# Redesigning a minibinder for a bacterial DNA methyltransferase

The target is a bacterial methylated-DNA--[protein]-cysteine S-methyltransferase.

Target sequence: MKKYPPFYQKAWKACMTIPPGQTRSYKWLAARAGNPKAARAAAIAMKNNPFAPLVPCHRVIRSDGSLGGYSGPGGIKRKMRLLRKESQRKKSNQ

Starting minibinder: QPSFSPNMSPREFGRLVARAMDLIDPDGSREAIRALRRMGLRPGDPELMRLMVRRLQRILREAEEERRAQ

Binding was never measured, and every structure and outcome here is a computer prediction.

## Round 1: L41K/G44P

Both changes fell in the loop between the binder's second and third helices. L41 only grazed target Y4 and F51, while the backbone of G44 hydrogen-bonded to target Q9.

The pair was predicted to improve binding and was kept. K41 made no lasting contact, but P44 settled against target Y4 and F51, and the binder shifted, bringing its second helix against the target. Proline may have helped by stiffening the loop and offering a nonpolar surface to the aromatic rings, though it was not tried alone.

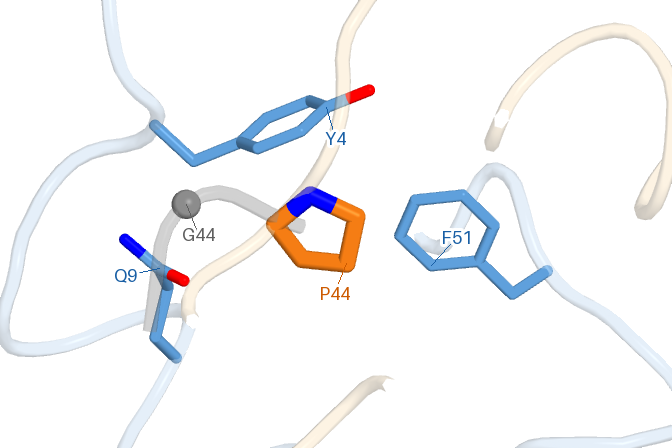
G44P near target Y4, Q9 and F51, with the old side chain in gray, the new one in orange and target residues in blue. These views use one predicted model apiece and draw its polar contacts as dashes; the discussion ignores those that don't recur across predictions.

## Round 2: D27Q/R42M

In the binder's second helix, D27 touched target R78 and formed a salt bridge with target R81. Binder loop residue R42 lay against target K2 and Y4 and hydrogen-bonded to the backbone of target K2 and K3.

Computed binding hardly moved, and the changes were set aside. Q27 lost the salt bridge but stayed against target R78. M42 lay along target K2, K3 and Y4, keeping a backbone hydrogen bond to the tyrosine. Neither charge appeared essential.

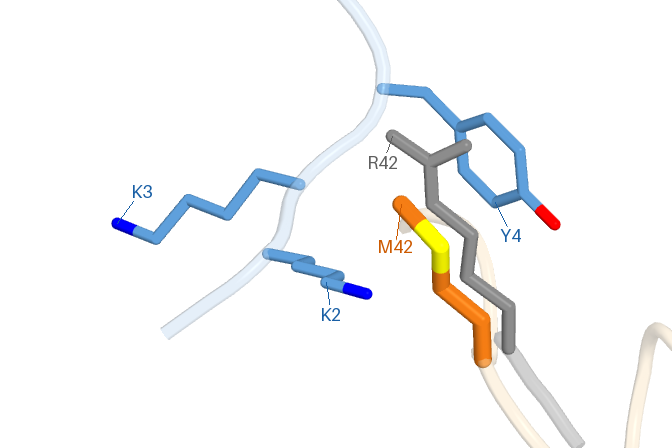
R42M beside target K2, K3 and Y4.

## Round 3: E31I/R34M

Also in the binder's second helix, E31 hydrogen-bonded to target Y70, rested on target P73 and paired with target R78. Binder R34 only brushed that proline.

The modelled interaction got weaker, so the pair was dropped. I31 still touched target P73 and R78, while M34 had no stable partner. Isoleucine can supply neither a salt bridge nor a side-chain hydrogen bond, a plausible cost, although R34M may have contributed.

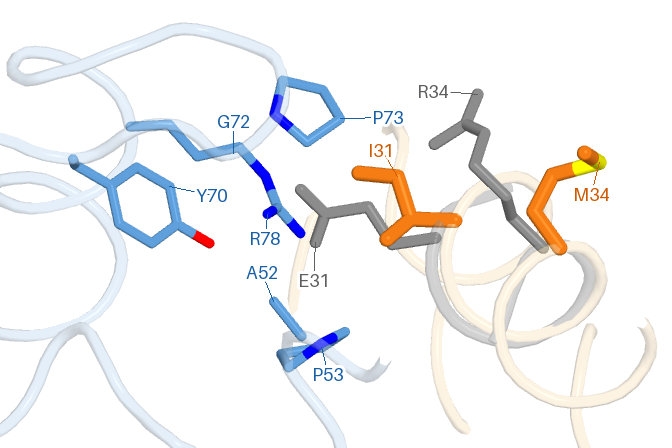
E31I/R34M with nearby target residues, including Y70, P73 and R78.

## Round 4: G14S

G14, in the binder's first helix, had no regular contact with the target.

Serine was predicted to be tolerated, with no gain, and was not kept. It made no regular contact either, which probably explains the lack of effect.

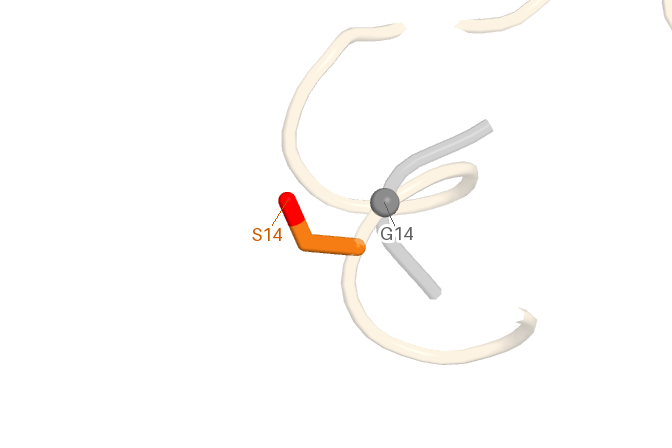
G14S, with no target residue close enough to be drawn.

## Round 5: D45Q/M52V

Binder loop residue D45 formed a salt bridge with target K13 and a backbone hydrogen bond to target Q9. M52, in the binder's third helix, nestled among target M16, F51, L54 and V55.

Computed binding went down, and neither change survived. The binder moved, Q45 turned to target K3 and Y4, and V52 reached only target L54. Valine was probably too short to span this hydrophobic patch, but the lost charge at binder position 45 could also have mattered.

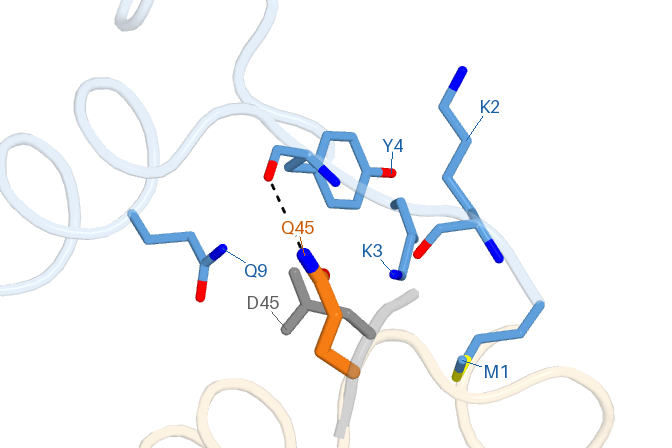
D45Q near target K3, Y4 and Q9, with the old binder laid onto the new pose.

## Round 6: L48E/M52F

These changes were a turn apart in the binder's third helix. L48 leaned on target W12 and K13, and M52 covered the hydrophobic patch around target F51.

The pair was predicted to impair binding severely and was discarded. The model could no longer place the binder reliably, leaving no new contacts to interpret. A charge in largely nonpolar surroundings, or a rigid ring replacing flexible methionine, could each have been responsible.

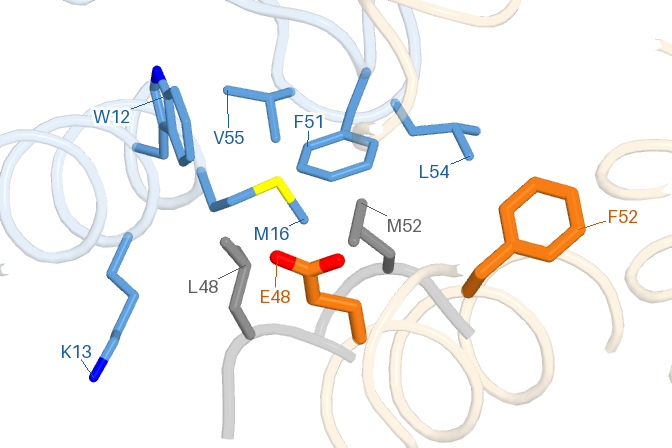
L48E/M52F among target W12, K13, M16, F51, L54 and V55, with the variant laid onto the earlier pose.

## Round 7: R38M/L48Y

R38, in the binder's second helix, touched target P50 and F51 and hydrogen-bonded to the proline's backbone. Binder L48 sat against target W12 and K13.

Computed binding fell sharply, and the pair was rejected. No trustworthy arrangement of the complex emerged. Methionine could not have replaced arginine's hydrogen bond, and tyrosine may have fitted poorly, but this round could not separate the two.

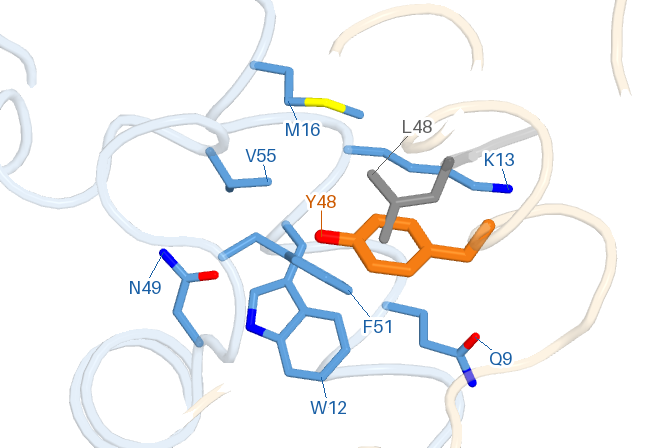
L48Y with surrounding target residues, including W12, K13, M16 and F51.

## Round 8: E31D/E47P

Binder E31 contacted target Y70, P73 and R78. E47, near the start of the binder's third helix, formed a salt bridge with target K13.

The modelled interaction stayed about as strong, and the best design so far stood. D31 kept only the salt bridge to target R78, and P47 scarcely reached target K13. Together with round 3, this suggested that charge mattered more than reach at binder position 31. Proline is often accommodated in a helix's first turn, which may explain its acceptance here.

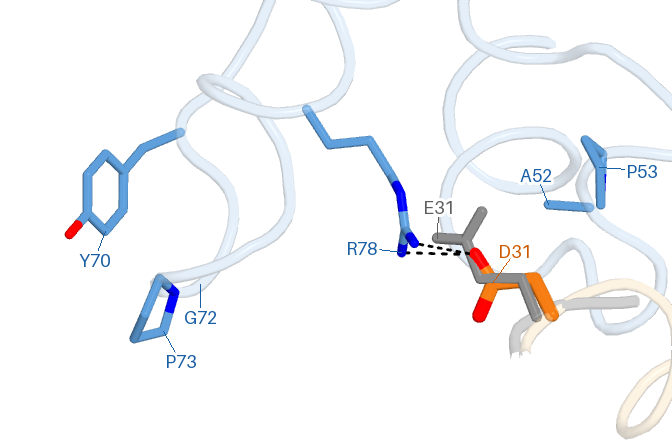
E31D near target Y70, P73 and R78.

## Round 9: D25E/L48F

D25, in the loop after the binder's first helix, paired with target R78 and K85. Binder L48 lay on target W12 and K13.

The pair was predicted to leave binding roughly unchanged and was not adopted. E25 retained only the bridge to target R78. F48 kept leucine's partners and added target M16, F51 and V55, while binder M52 lost touch with the last two. The ring seemed to take over its neighbor's contacts, but it did fit, so bulk alone was an unlikely explanation for round 7.

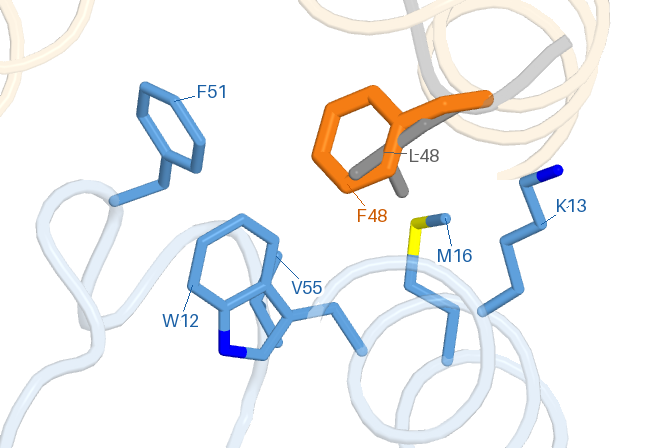
L48F among target W12, K13, M16, F51 and V55.

## Round 10: A18E/S29G

Neither A18, in the binder's first helix, nor S29, in its second, touched the target consistently.

These changes were predicted to boost binding and were carried forward. The new residues also made no consistent contact, though binder D25 now rested against target L82. The contacts do not clearly explain the gain.

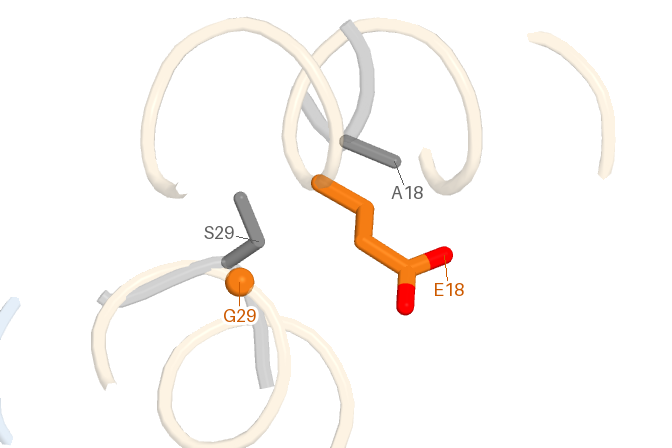
A18E/S29G, with no target residue near enough to be shown.

## Round 11: I24R

I24, in the loop after the binder's first helix, hydrogen-bonded through its backbone to target K85.

The modelled interaction got stronger, and R24 joined the best design so far. The arginine itself had no lasting target partner, but the binder repositioned. Binder F4 and F13 met target F51, binder P10 met target P50, and binder D25 let go of target R78, R81 and L82. The benefit was probably indirect, coming from a pose that put more nonpolar surface against the target's F51 loop.

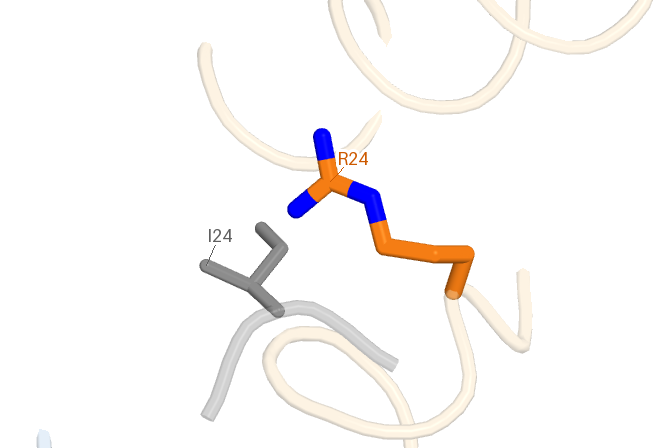
I24R, with the old binder laid onto the new pose and no target residue within drawing range.

## Round 12: G14S

In the new pose, G14 of the binder's first helix lightly touched target A52 and P53.

Computed binding was essentially level, so glycine stayed. S14 did hydrogen-bond to target R78, but such a bond may be worth little when it merely replaces bonds to water.

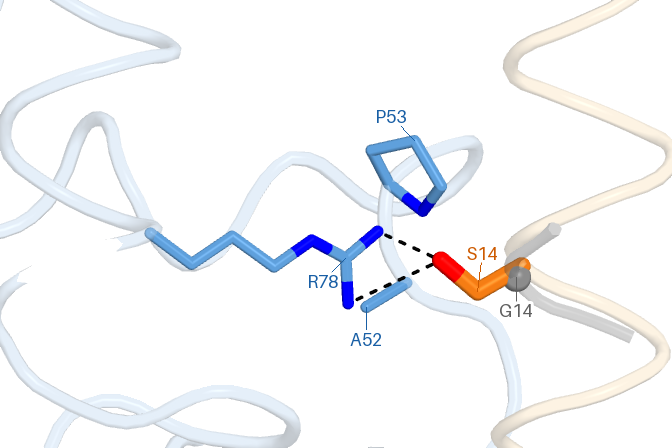
G14S beside target A52, P53 and R78.

## Round 13: P10L/L48Y

P10, in the binder's first helix, rested on target P50, and binder L48 on target W12 and K13.

The pair was predicted to be highly damaging and was abandoned. The binder's placement became too uncertain to read. Both variants carrying L48Y had now fared this way, whereas phenylalanine had been tolerated. That casts suspicion on burying tyrosine's hydroxyl group, although L48Y was never tried alone.

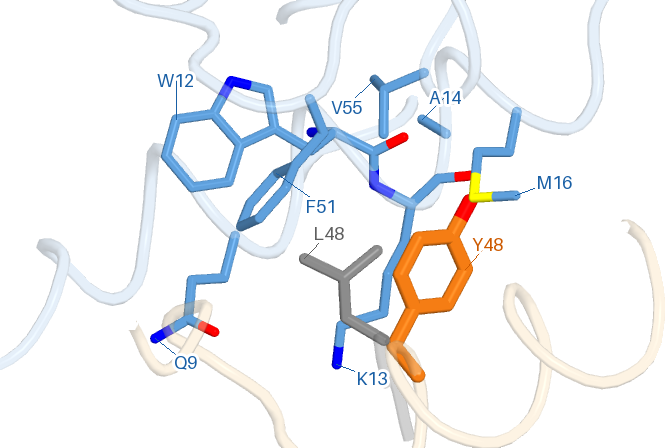
L48Y near target W12, K13, M16 and F51, with the variant laid onto the earlier pose.

## Round 14: P10M/V17M

Along the binder's first helix, P10 contacted target P50, and V17 contacted target P53 and L54.

The changes were predicted to diminish binding and were left behind. M17 kept valine's partners, but M10 only skimmed target N49, S71, G72 and P73. Binder F13 lost target L54, and binder E18 lost target P53 and a salt bridge to target R78. The longer side chains may have disturbed how this helix sat.

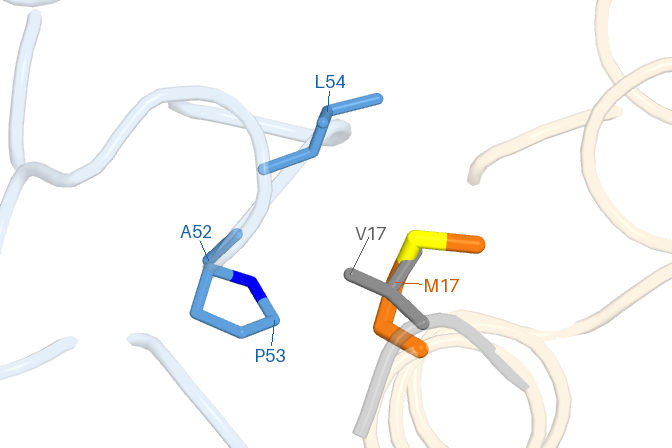
V17M next to target A52, P53 and L54.

## Round 15: F4Y/E47P

F4, in the binder's N-terminal loop, lay against target F51. Binder E47 paired with target K13.

Computed binding dropped, and the pair was not retained. Neither new residue held a target contact, and binder D45 swapped its salt bridge from target K13 to target K3. Since E47P had been tolerated in round 8, the lost aromatic contact is the likelier cause, though that round had a different pose and accompanying change.

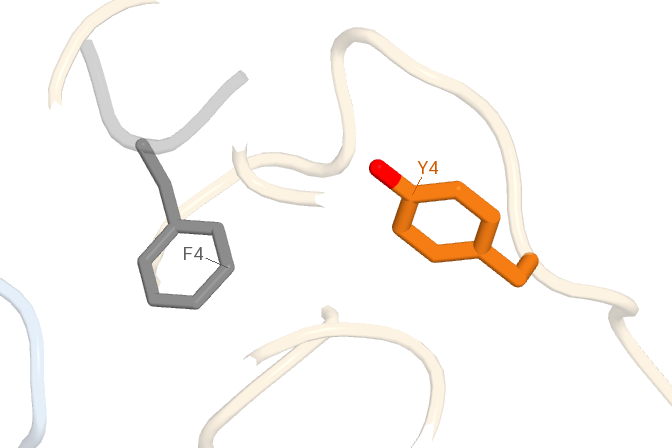
F4Y, with the old binder laid onto the new pose and no target residue close enough to appear.

## Round 16: F13Y/E18I

In the binder's first helix, F13 pressed against target F51 and L54. Binder E18, since the repositioning in round 11, touched target P53 and formed a salt bridge with target R78.

The modelled interaction got much weaker, and the changes were discarded. The binder shifted, neither new residue stayed in contact, and binder F4, P10 and V17 lost target F51, P50 and P53, respectively. A hydroxyl in a nonpolar site, the missing salt bridge or both may have unseated the helix.

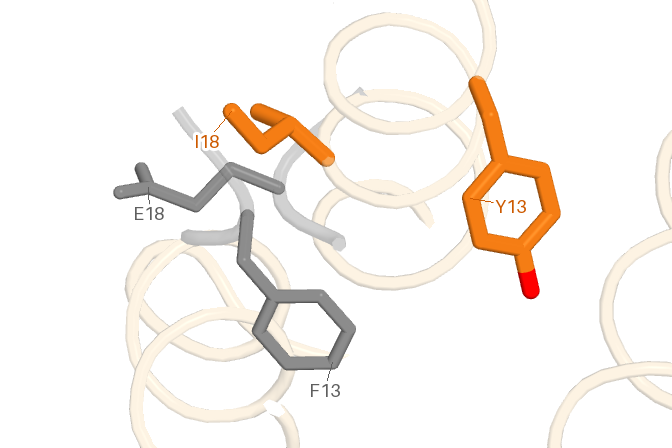
F13Y/E18I, with the old binder laid onto the new pose and no target residue near enough to be drawn.

## What this target wants from a binder

The best design overall came from round 11 and carried A18E/I24R/S29G/L41K/G44P. Its interface was modelled with confidence, and its predicted binding was far better than the starting design's.

Final minibinder: QPSFSPNMSPREFGRLVERAMDLRDPDGGREAIRALRRMGKRPPDPELMRLMVRRLQRILREAEEERRAQ

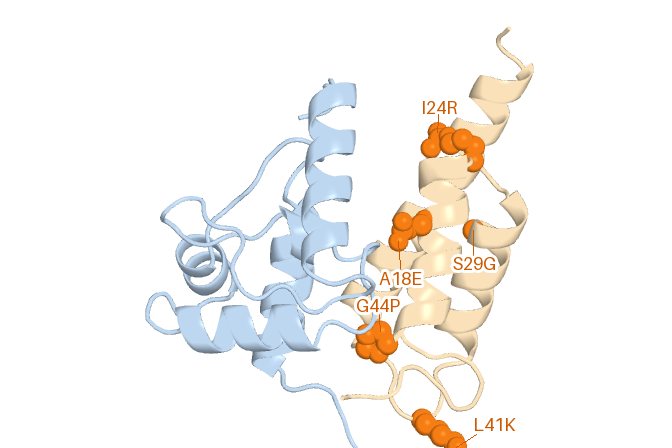
The final complex, with the target in pale blue, the binder in pale orange and side chains that differ from the start as orange spheres.

The predictions favor nonpolar coverage of the target's stretch from P50 to V55. Binder F4, F13, L36, M39, P44 and M52 surrounded target F51, while binder P10, V17 and L56 covered nearby target residues. Binder L48 and L51 extended this surface onto target W12, K13 and M16. Leucine or phenylalanine suited binder position 48, and methionine fared best at 52.

Around that core, the predictions favor acidic side chains facing the target's basic ones: binder E18 with target R78, binder D22 with target K85 and R89, and binder D45 with target K13. Some edge charges, such as binder E47 and R42, looked replaceable. Binder R24 is worth keeping for the pose it appeared to promote.

The predictions argue against tyrosine at binder positions 4, 13 and 48, glutamate at 48, valine or phenylalanine at 52, methionine at 10 and 17, and nonpolar replacements for acids facing target R78. All of these were tried in pairs, so the blame on any single change remains an inference.